# Fitting a nanobody to Cmr5

The surface covered by this nanobody was mostly helical, with stretches from near both ends of the target chain presenting aromatic side chains among polar and charged ones. It belonged to Cmr5, a CRISPR type III-B/RAMP module-associated protein from a Blastocatellia bacterium.

Here is the target: MLTRSQKLAQLVYEKVSAHGDRSKDEKDKYGAMAQKLPVLVRTAGLAQAIAFLEAKSKSKGGEMNGHLLKDLSGVLGLSSEEFVRKCREVELIGYLRLTQDVLAALLWFKRFSVSVLEDK

And here is the starting nanobody, 118 residues long: QVQLQESGGGLVQAGGSLRLSCAASGSILSTSDTGWYRQAPGKEREFVAAIVLEDLTLYADSVKGRFTISRDNAKNTVYLQMNSLKPEDTAVYYCAVLLLDEDLTQYWGQGTQVTVSS

Structure prediction before any mutation:
Amino acid sequence: MLTRSQKLAQLVYEKVSAHGDRSKDEKDKYGAMAQKLPVLVRTAGLAQAIAFLEAKSKSKGGEMNGHLLKDLSGVLGLSSEEFVRKCREVELIGYLRLTQDVLAALLWFKRFSVSVLEDK
Amino acid sequence: QVQLQESGGGLVQAGGSLRLSCAASGSILSTSDTGWYRQAPGKEREFVAAIVLEDLTLYADSVKGRFTISRDNAKNTVYLQMNSLKPEDTAVYYCAVLLLDEDLTQYWGQGTQVTVSS
Repeated sequence: MLTRSQKLAQLVYEKVSAHGDRSKDEKDKYGAMAQKLPVLVRTAGLAQAIAFLEAKSKSKGGEMNGHLLKDLSGVLGLSSEEFVRKCREVELIGYLRLTQDVLAALLWFKRFSVSVLEDK
Repeated sequence: QVQLQESGGGLVQAGGSLRLSCAASGSILSTSDTGWYRQAPGKEREFVAAIVLEDLTLYADSVKGRFTISRDNAKNTVYLQMNSLKPEDTAVYYCAVLLLDEDLTQYWGQGTQVTVSS
């Protein structure tokens, strides 16, 4: 039986490992953002961090940022649109809970980006 | 400084089995993600298997059901049991540790050769 943390790790592993056959440039873009986001959430807050990711996903060459946004949203059981809206709109108690859930998931995105996606 | 020492490689016929070992200096395995990687000639080093969260094991699709990663904390050693070996499994196998520090520092062993003849 998997614990809650083990289930989260497995879901994130499935999302991250699906990008393993992409080019080095694509994997590097995904990994760089995955490593940046936890810090950005902690320093600038959840809403600003996710708005930054969304903006980068819409800029030219931002396709891998779009994949990361989709993967993170999916691990949380949401569409990207629902996730971005929640990050912008939930009230204080819900915001703190959502922030904790996002940081827990981002820990695994960061670790697996290094262990599974980086060229060795 | 962390040092990793692989052993257990060798020549084996297809369908056979090998068990690789990775002994780590110090008590590093309890605070890190540990994994096995392999590199075939002319190819990039690829992920094979990992242990995270004490006992959650993760595998590349190409080895699922045939390989088993395990850890013995008392011996500070990680194992890769490789069953039903195929010629495609021929590679140098590396043990690696990812420290869960701010930098996510990764340490590598020297590698051990596995050769699977048909």

At the outset, the binder's CDR2 loop lay against target Gln6, Tyr13, Trp108 and Phe112. CDR1 met target Arg111, while CDR3 and the framework covered much of the stretch from target Lys110 to Lys120. Numbering runs sequentially along each chain and follows no antibody scheme.

A script chose the swaps, making each candidate from the best design so far, the current lead. All the structures and outcomes were computed predictions, untested by experiment.

## 1. Leu56Ile

Introducing Leu56Ile into CDR2 sharply lowered the predicted affinity. The leucine had rested against target Gln6, and with isoleucine the binder could no longer be placed reliably. The two side chains are equally large and similarly greasy, so the likely trouble was shape: isoleucine branches right beside the backbone.

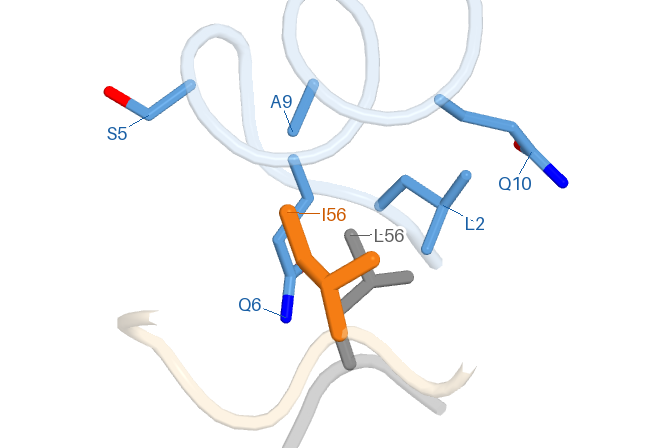
Leu56Ile is overlaid on the earlier pose near target Gln6, Ala9 and Gln10, with the old side chain gray, the new one orange and target residues blue. Dashes in these pictures mark polar contacts in a single prediction; the text goes by what most predictions agree on, which may be fewer bonds.

## 2. Val52Glu/Leu53Ile/Leu98Met

Next came Val52Glu/Leu53Ile/Leu98Met, and modelled binding dropped steeply. Binder Val52 and Leu53 had both touched target Trp108, while Leu98 had met target Arg111 and Val114. No dependable pose remained. Burying a charge against the tryptophan may have been costly, though the three effects could not be separated.

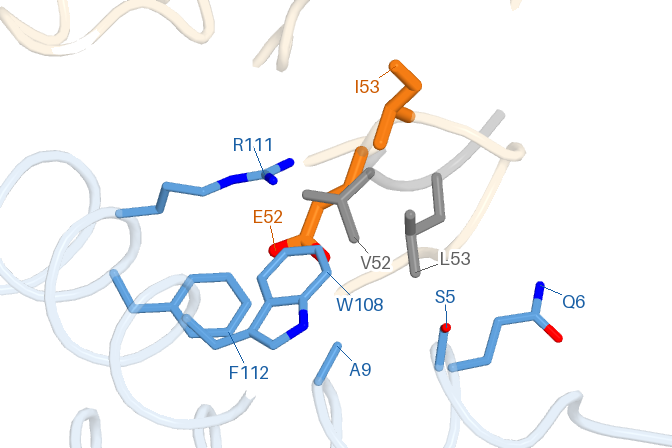
Val52Glu and Leu53Ile are overlaid on the earlier pose beside target Ser5, Gln6 and Trp108.

## 3. Leu53Lys/Leu58Lys/Leu104Met

With Leu53Lys/Leu58Lys/Leu104Met, the nanobody ended up a far weaker predicted binder, its position uncertain. Binder Leu53 had covered target Trp108, Leu58 target Tyr13 and Phe112, and Leu104 target Lys110 and Val114. Two lysines plausibly made a poor cover for the aromatic patch, but no single swap could be blamed.

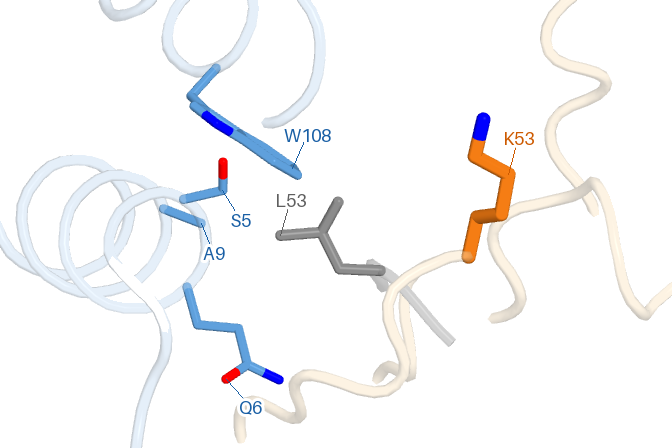
Leu53Lys is superimposed on the earlier pose near target Ser5, Gln6 and Trp108.

## 4. Leu56Pro

Putting Leu56Pro into the binder greatly reduced its computed affinity. The leucine had touched target Gln6, whereas the proline variant found no convincing fit. Proline has less reach and restricts the backbone, and either property could have unsettled CDR2.

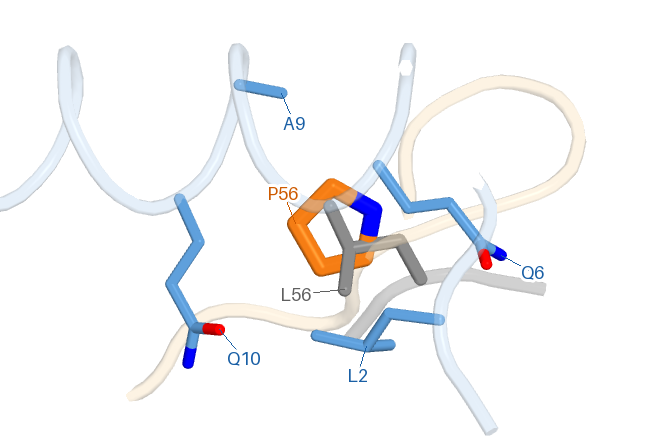
Leu56Pro is laid over the earlier pose beside target Leu2, Gln6, Ala9 and Gln10.

## 5. Leu98Thr

When Leu98Thr was tried in CDR3, predicted binding rose, and this candidate became the current lead. The leucine had leaned on target Arg111 and Val114, yet threonine made no lasting contact with the target. The contacts did not explain the gain.

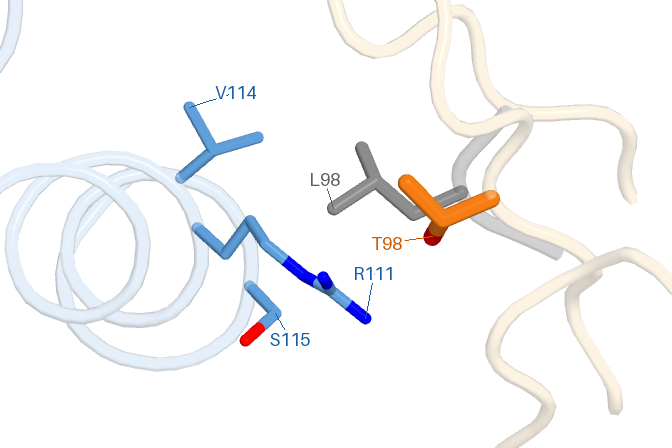
Leu98Thr appears with target Arg111, Val114 and Ser115.

## 6. Leu99Pro

Swapping in Leu99Pro gave a design expected to bind much like the current lead, and it was not kept. Neither side chain at this CDR3 position held a steady contact with the target. Neighbouring binder Leu100 lost its packing against target Arg111, apparently at little cost.

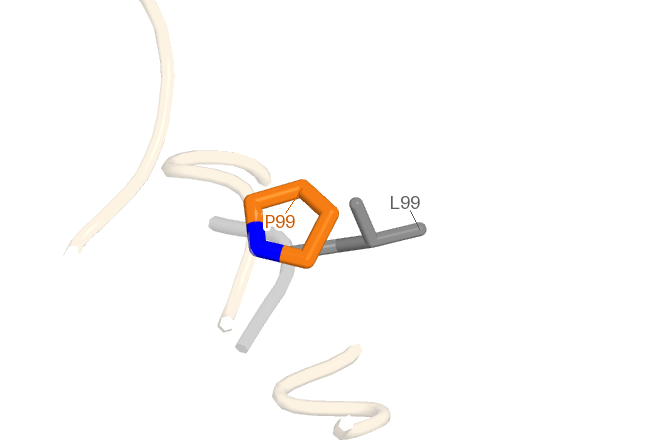
Leu99Pro is shown with no target residue near enough to draw.

## 7. Asp55Ser

Introducing Asp55Ser into CDR2 raised the predicted affinity, and serine joined Thr98 in the current lead. Both aspartate and serine hydrogen-bonded to target Gln6, while binder Arg45 gained a backbone-to-backbone hydrogen bond with target Lys120. Perhaps serine served the glutamine without the cost of stripping water from a charged group.

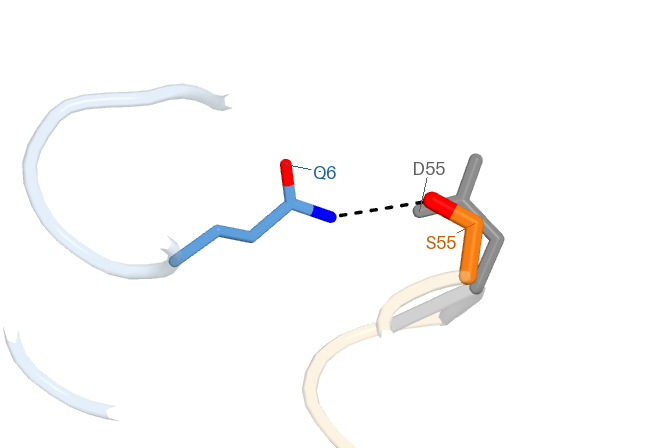
Asp55Ser is shown beside target Gln6.

## 8. Leu56Ile/Leu58Ile/Tyr59Ser

The next candidate carried Leu56Ile/Leu58Ile/Tyr59Ser, and computed binding fell a long way. In the current lead, Leu56 lay against target Gln6, Ala9 and Gln10, Leu58 covered target Tyr13 and Phe112, and the Tyr59 backbone hydrogen-bonded to that same Tyr13. The variant had no trustworthy pose. Leu56Ile had been damaging alone, so it may have sufficed here.

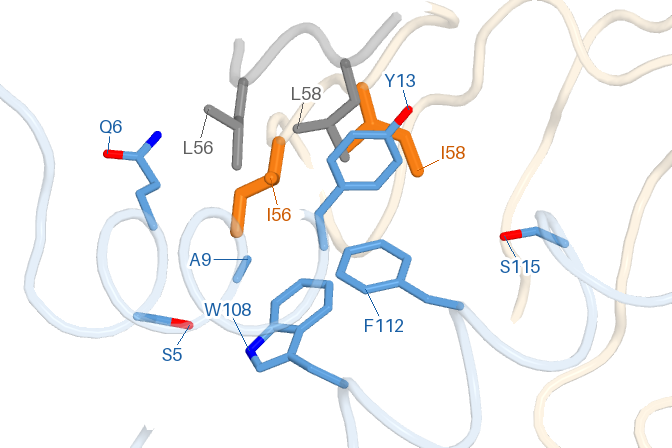
Leu56Ile and Leu58Ile appear with target Gln6, Ala9, Tyr13 and Phe112.

## 9. Thr98Met

With Thr98Met, predicted binding ended up about level with the current lead, which kept its threonine. Methionine reached target Arg111 and Val114, where threonine had no steady contact, but the backbone bond between binder Arg45 and target Lys120 disappeared. Extra packing at one position did not guarantee a better design.

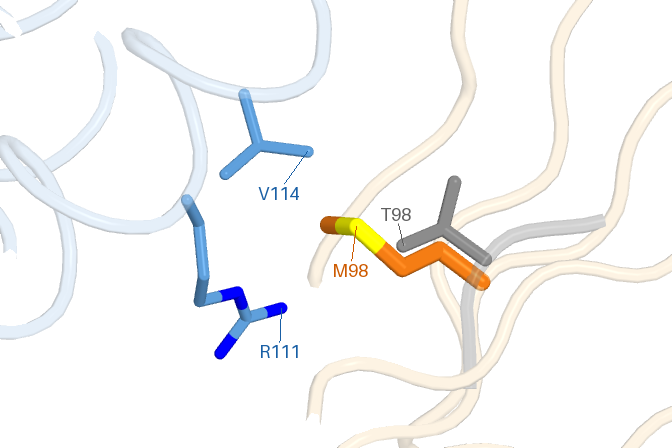
Thr98Met is drawn next to target Arg111 and Val114.

## 10. Leu58Trp

Bringing Leu58Trp into CDR2 cut the modelled affinity severely. Leucine had fitted against target Tyr13 and Phe112, and with tryptophan the docking became uncertain. Aromatic neighbours can welcome another ring, but this site seemed to favor the size and shape of leucine.

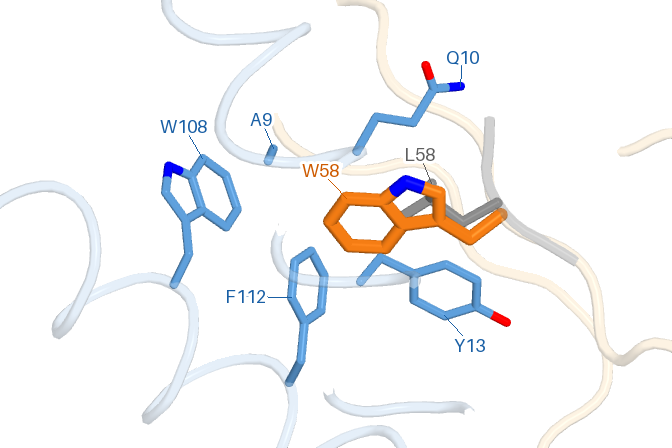
Leu58Trp is overlaid on the earlier pose near target Tyr13, Trp108 and Phe112.

## 11. Leu104Asn

Leu104Asn was tried in CDR3, and predicted binding dropped. The leucine had spanned target Lys110, Arg111 and Val114, whereas asparagine touched only Arg111. Lysine and arginine carry long hydrocarbon stems beneath their charges, and together with valine these probably offered a better seat for a nonpolar side chain.

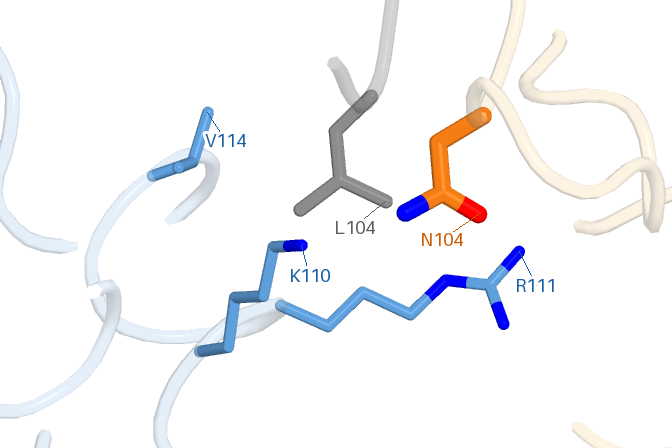
Leu104Asn appears alongside target Lys110, Arg111 and Val114.

## 12. Ser55Lys

Swapping in Ser55Lys left a weaker predicted binder. Serine's hydrogen bond to target Gln6 gave way to a glancing touch, and binder Arg45 lost its backbone bond to target Lys120. Both aspartate and serine had bonded to the glutamine, suggesting that a short side chain put its polar group at a more useful distance.

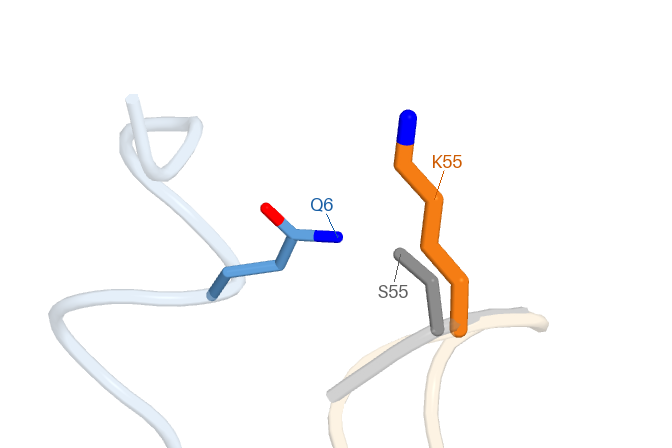
Ser55Lys is drawn with target Gln6.

## 13. Thr98Met/Leu99Pro/Gln106Lys

Introducing Thr98Met/Leu99Pro/Gln106Lys into CDR3 raised the computed affinity, and all three swaps joined Ser55 in the current lead. Binder Gln106 had hydrogen-bonded to target Lys120. The new lysine bonded to the backbone of both Val114 and Lys120 on the target, and also rested against Val114. Where Thr98 had held no steady contact, Met98 lay against target Arg111, Val114 and Ser115, with its backbone hydrogen-bonded to Arg111. Binder Pro99 only grazed that arginine.

Elsewhere, binder Asp33 gained contact with target Trp108, and binder Leu104 with target Gln35, while framework Tyr37 and Arg45 let go of target Lys120.

The methionine and proline had each made little difference alone in earlier leads. That pointed toward the lysine, whose amino group suits exposed backbone carbonyls, but Gln106Lys was never tried alone, and the gain may have needed the combination.

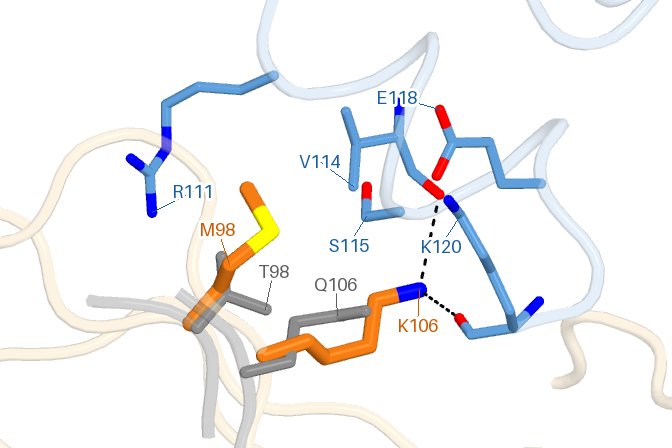
Gln106Lys and Thr98Met appear with target Arg111, Val114, Ser115 and Lys120.

## 14. Lys106Trp

Then came Lys106Trp, and modelled binding fell sharply. Tryptophan lay against target Ser115 but made neither of lysine's hydrogen bonds to the target backbone. Binder Tyr37 and Arg45 regained contact with target Lys120, while binder Asp33 lost target Trp108. The new packing was apparently a poor substitute for those polar bonds.

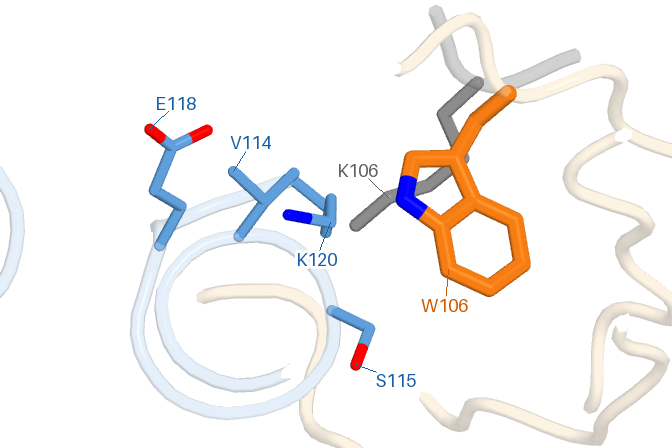
Lys106Trp is shown among target Val114, Ser115, Glu118 and Lys120.

## 15. Leu58Gln

With Leu58Gln, the nanobody became a much weaker binder in the prediction. Leucine had covered target Tyr13 and Phe112, and glutamine left no reliable arrangement of the complex. It is close to leucine in size, so polarity was the likely problem. Taken with the tryptophan result, this suggested a need for both moderate bulk and a nonpolar surface.

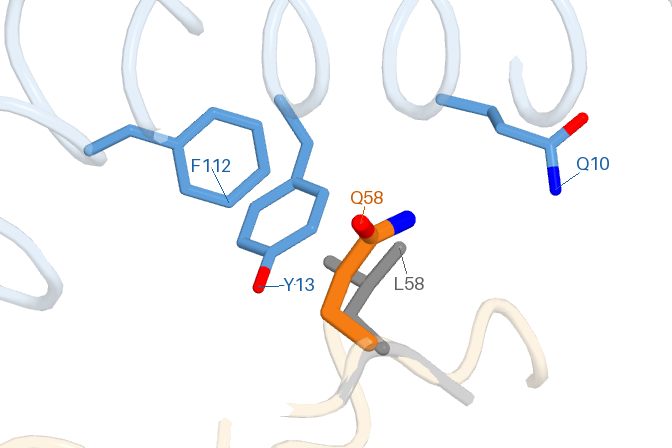
Leu58Gln is superimposed on the earlier pose beside target Gln10, Tyr13 and Phe112.

## 16. Asp103His

Introducing Asp103His into CDR3 left the predicted affinity about the same, and the aspartate stayed. Its salt bridge to target Lys110 vanished in the variant, and histidine found no steady partner. However, neighbouring binder Glu102 formed its own bridge to that lysine, which may have made up the loss.

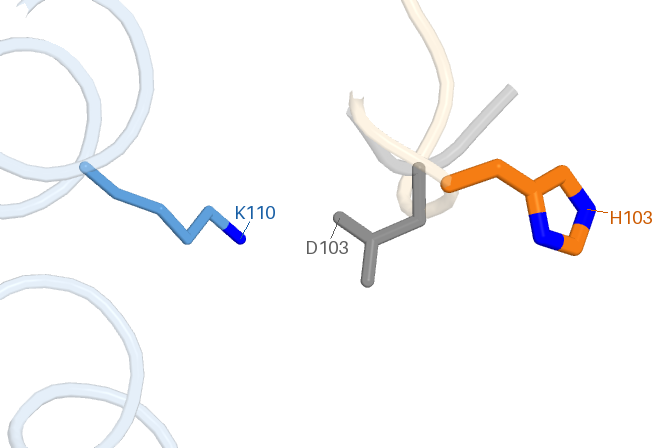
Asp103His appears beside target Lys110.

## 17. Ser55Arg/Asp103Glu/Leu104Asp

When Ser55Arg/Asp103Glu/Leu104Asp was tried, computed binding dropped heavily. Binder Arg55 bonded to the backbone of target Met1 in place of serine's bond to Gln6. Binder Glu103 and Asp104 both formed salt bridges with target Lys110, but leucine's packing across target Gln35, Lys110, Arg111 and Val114 was gone. Binder Met98 also stopped packing against Arg111 and Val114. The added charge pairing seemingly could not repay these losses, though each swap's share remained unknown.

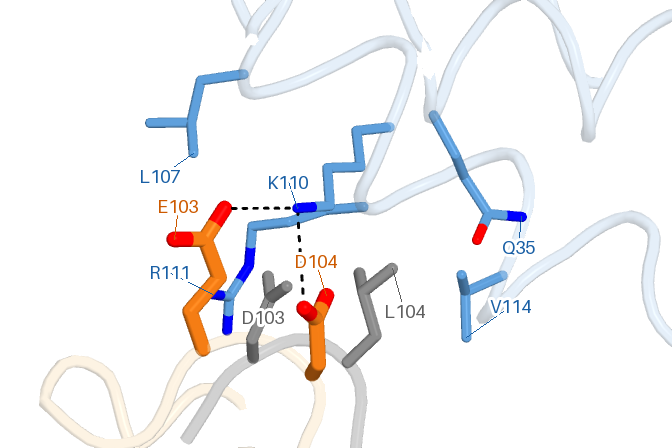
Leu104Asp and Asp103Glu are drawn with target Gln35, Lys110, Arg111 and Val114.

## 18. Asp33Ser

Swapping Asp33Ser into CDR1 produced a far weaker predicted binder. Aspartate had formed a salt bridge with target Arg111 and touched target Trp108, and without it the nanobody had no well-defined placement. The same exchange had helped at binder position 55, opposite a neutral glutamine. Here, opposite an arginine, the charge probably mattered.

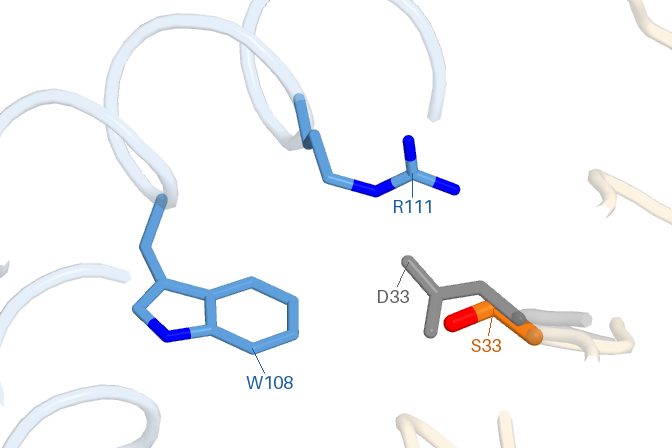
Asp33Ser is laid over the earlier pose near target Trp108 and Arg111.

## 19. Leu56Glu

Introducing Leu56Glu greatly lowered the expected affinity. Leucine had nestled among target Leu2, Gln6, Ala9 and Gln10, and the glutamate variant could not be docked with confidence. Isoleucine and proline had fared similarly without any charge, so the common cause seemed to be the loss of leucine's particular fit.

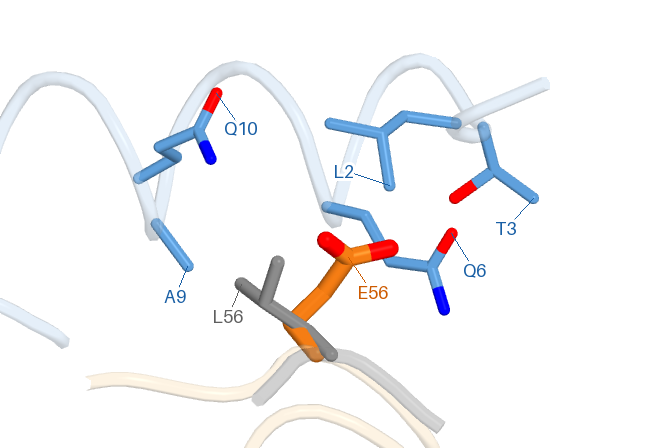
Leu56Glu is overlaid on the earlier pose among target Leu2, Gln6, Ala9 and Gln10.

## What Cmr5 asked of a binder

The best design overall was candidate 13, predicted to bind far better than the starting nanobody. Relative to that start, it carried Asp55Ser/Leu98Met/Leu99Pro/Gln106Lys.

Here is its sequence: QVQLQESGGGLVQAGGSLRLSCAASGSILSTSDTGWYRQAPGKEREFVAAIVLESLTLYADSVKGRFTISRDNAKNTVYLQMNSLKPEDTAVYYCAVMPLDEDLTKYWGQGTQVTVSS

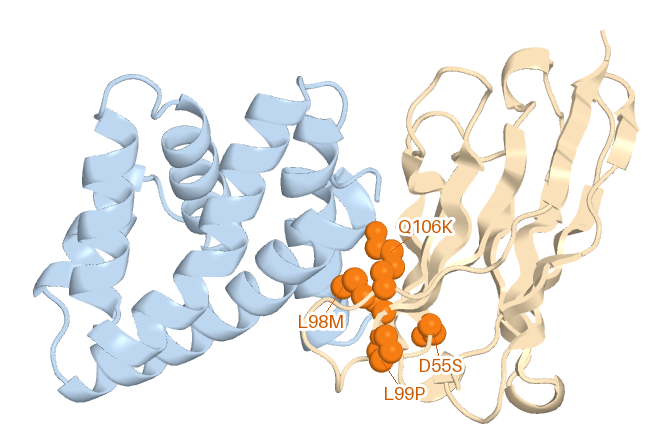
The whole final complex shows the target in pale blue, the binder in pale orange and the side chains changed from the start as orange spheres.

In CDR2, the predictions favored leucine at position 56, against the target's first helix, and leucine at 58, against target Tyr13 and Phe112. Binder Val52 and Leu53 covered target Trp108, although they were only changed alongside other residues. At binder position 55, the preference was for a small, neutral hydrogen-bonding partner for target Gln6.

Toward the target's other end, the predictions favored a negative charge at binder position 33 for target Arg111, a nonpolar side chain at 104 across target Lys110, Arg111 and Val114, and lysine at 106 reaching the target backbone, in company with Met98 and Pro99. Binder positions 98, 99 and 103 were more forgiving. Framework Tyr37, Phe47 and the binder's own Trp108 also lined the interface, but were never varied.

The changes to avoid, by these predictions, were reshaping the leucines at binder positions 56 and 58, making 56, 58 or 104 polar, lengthening the side chain at 55, removing the charge at 33, and replacing Lys106 with a bulky ring.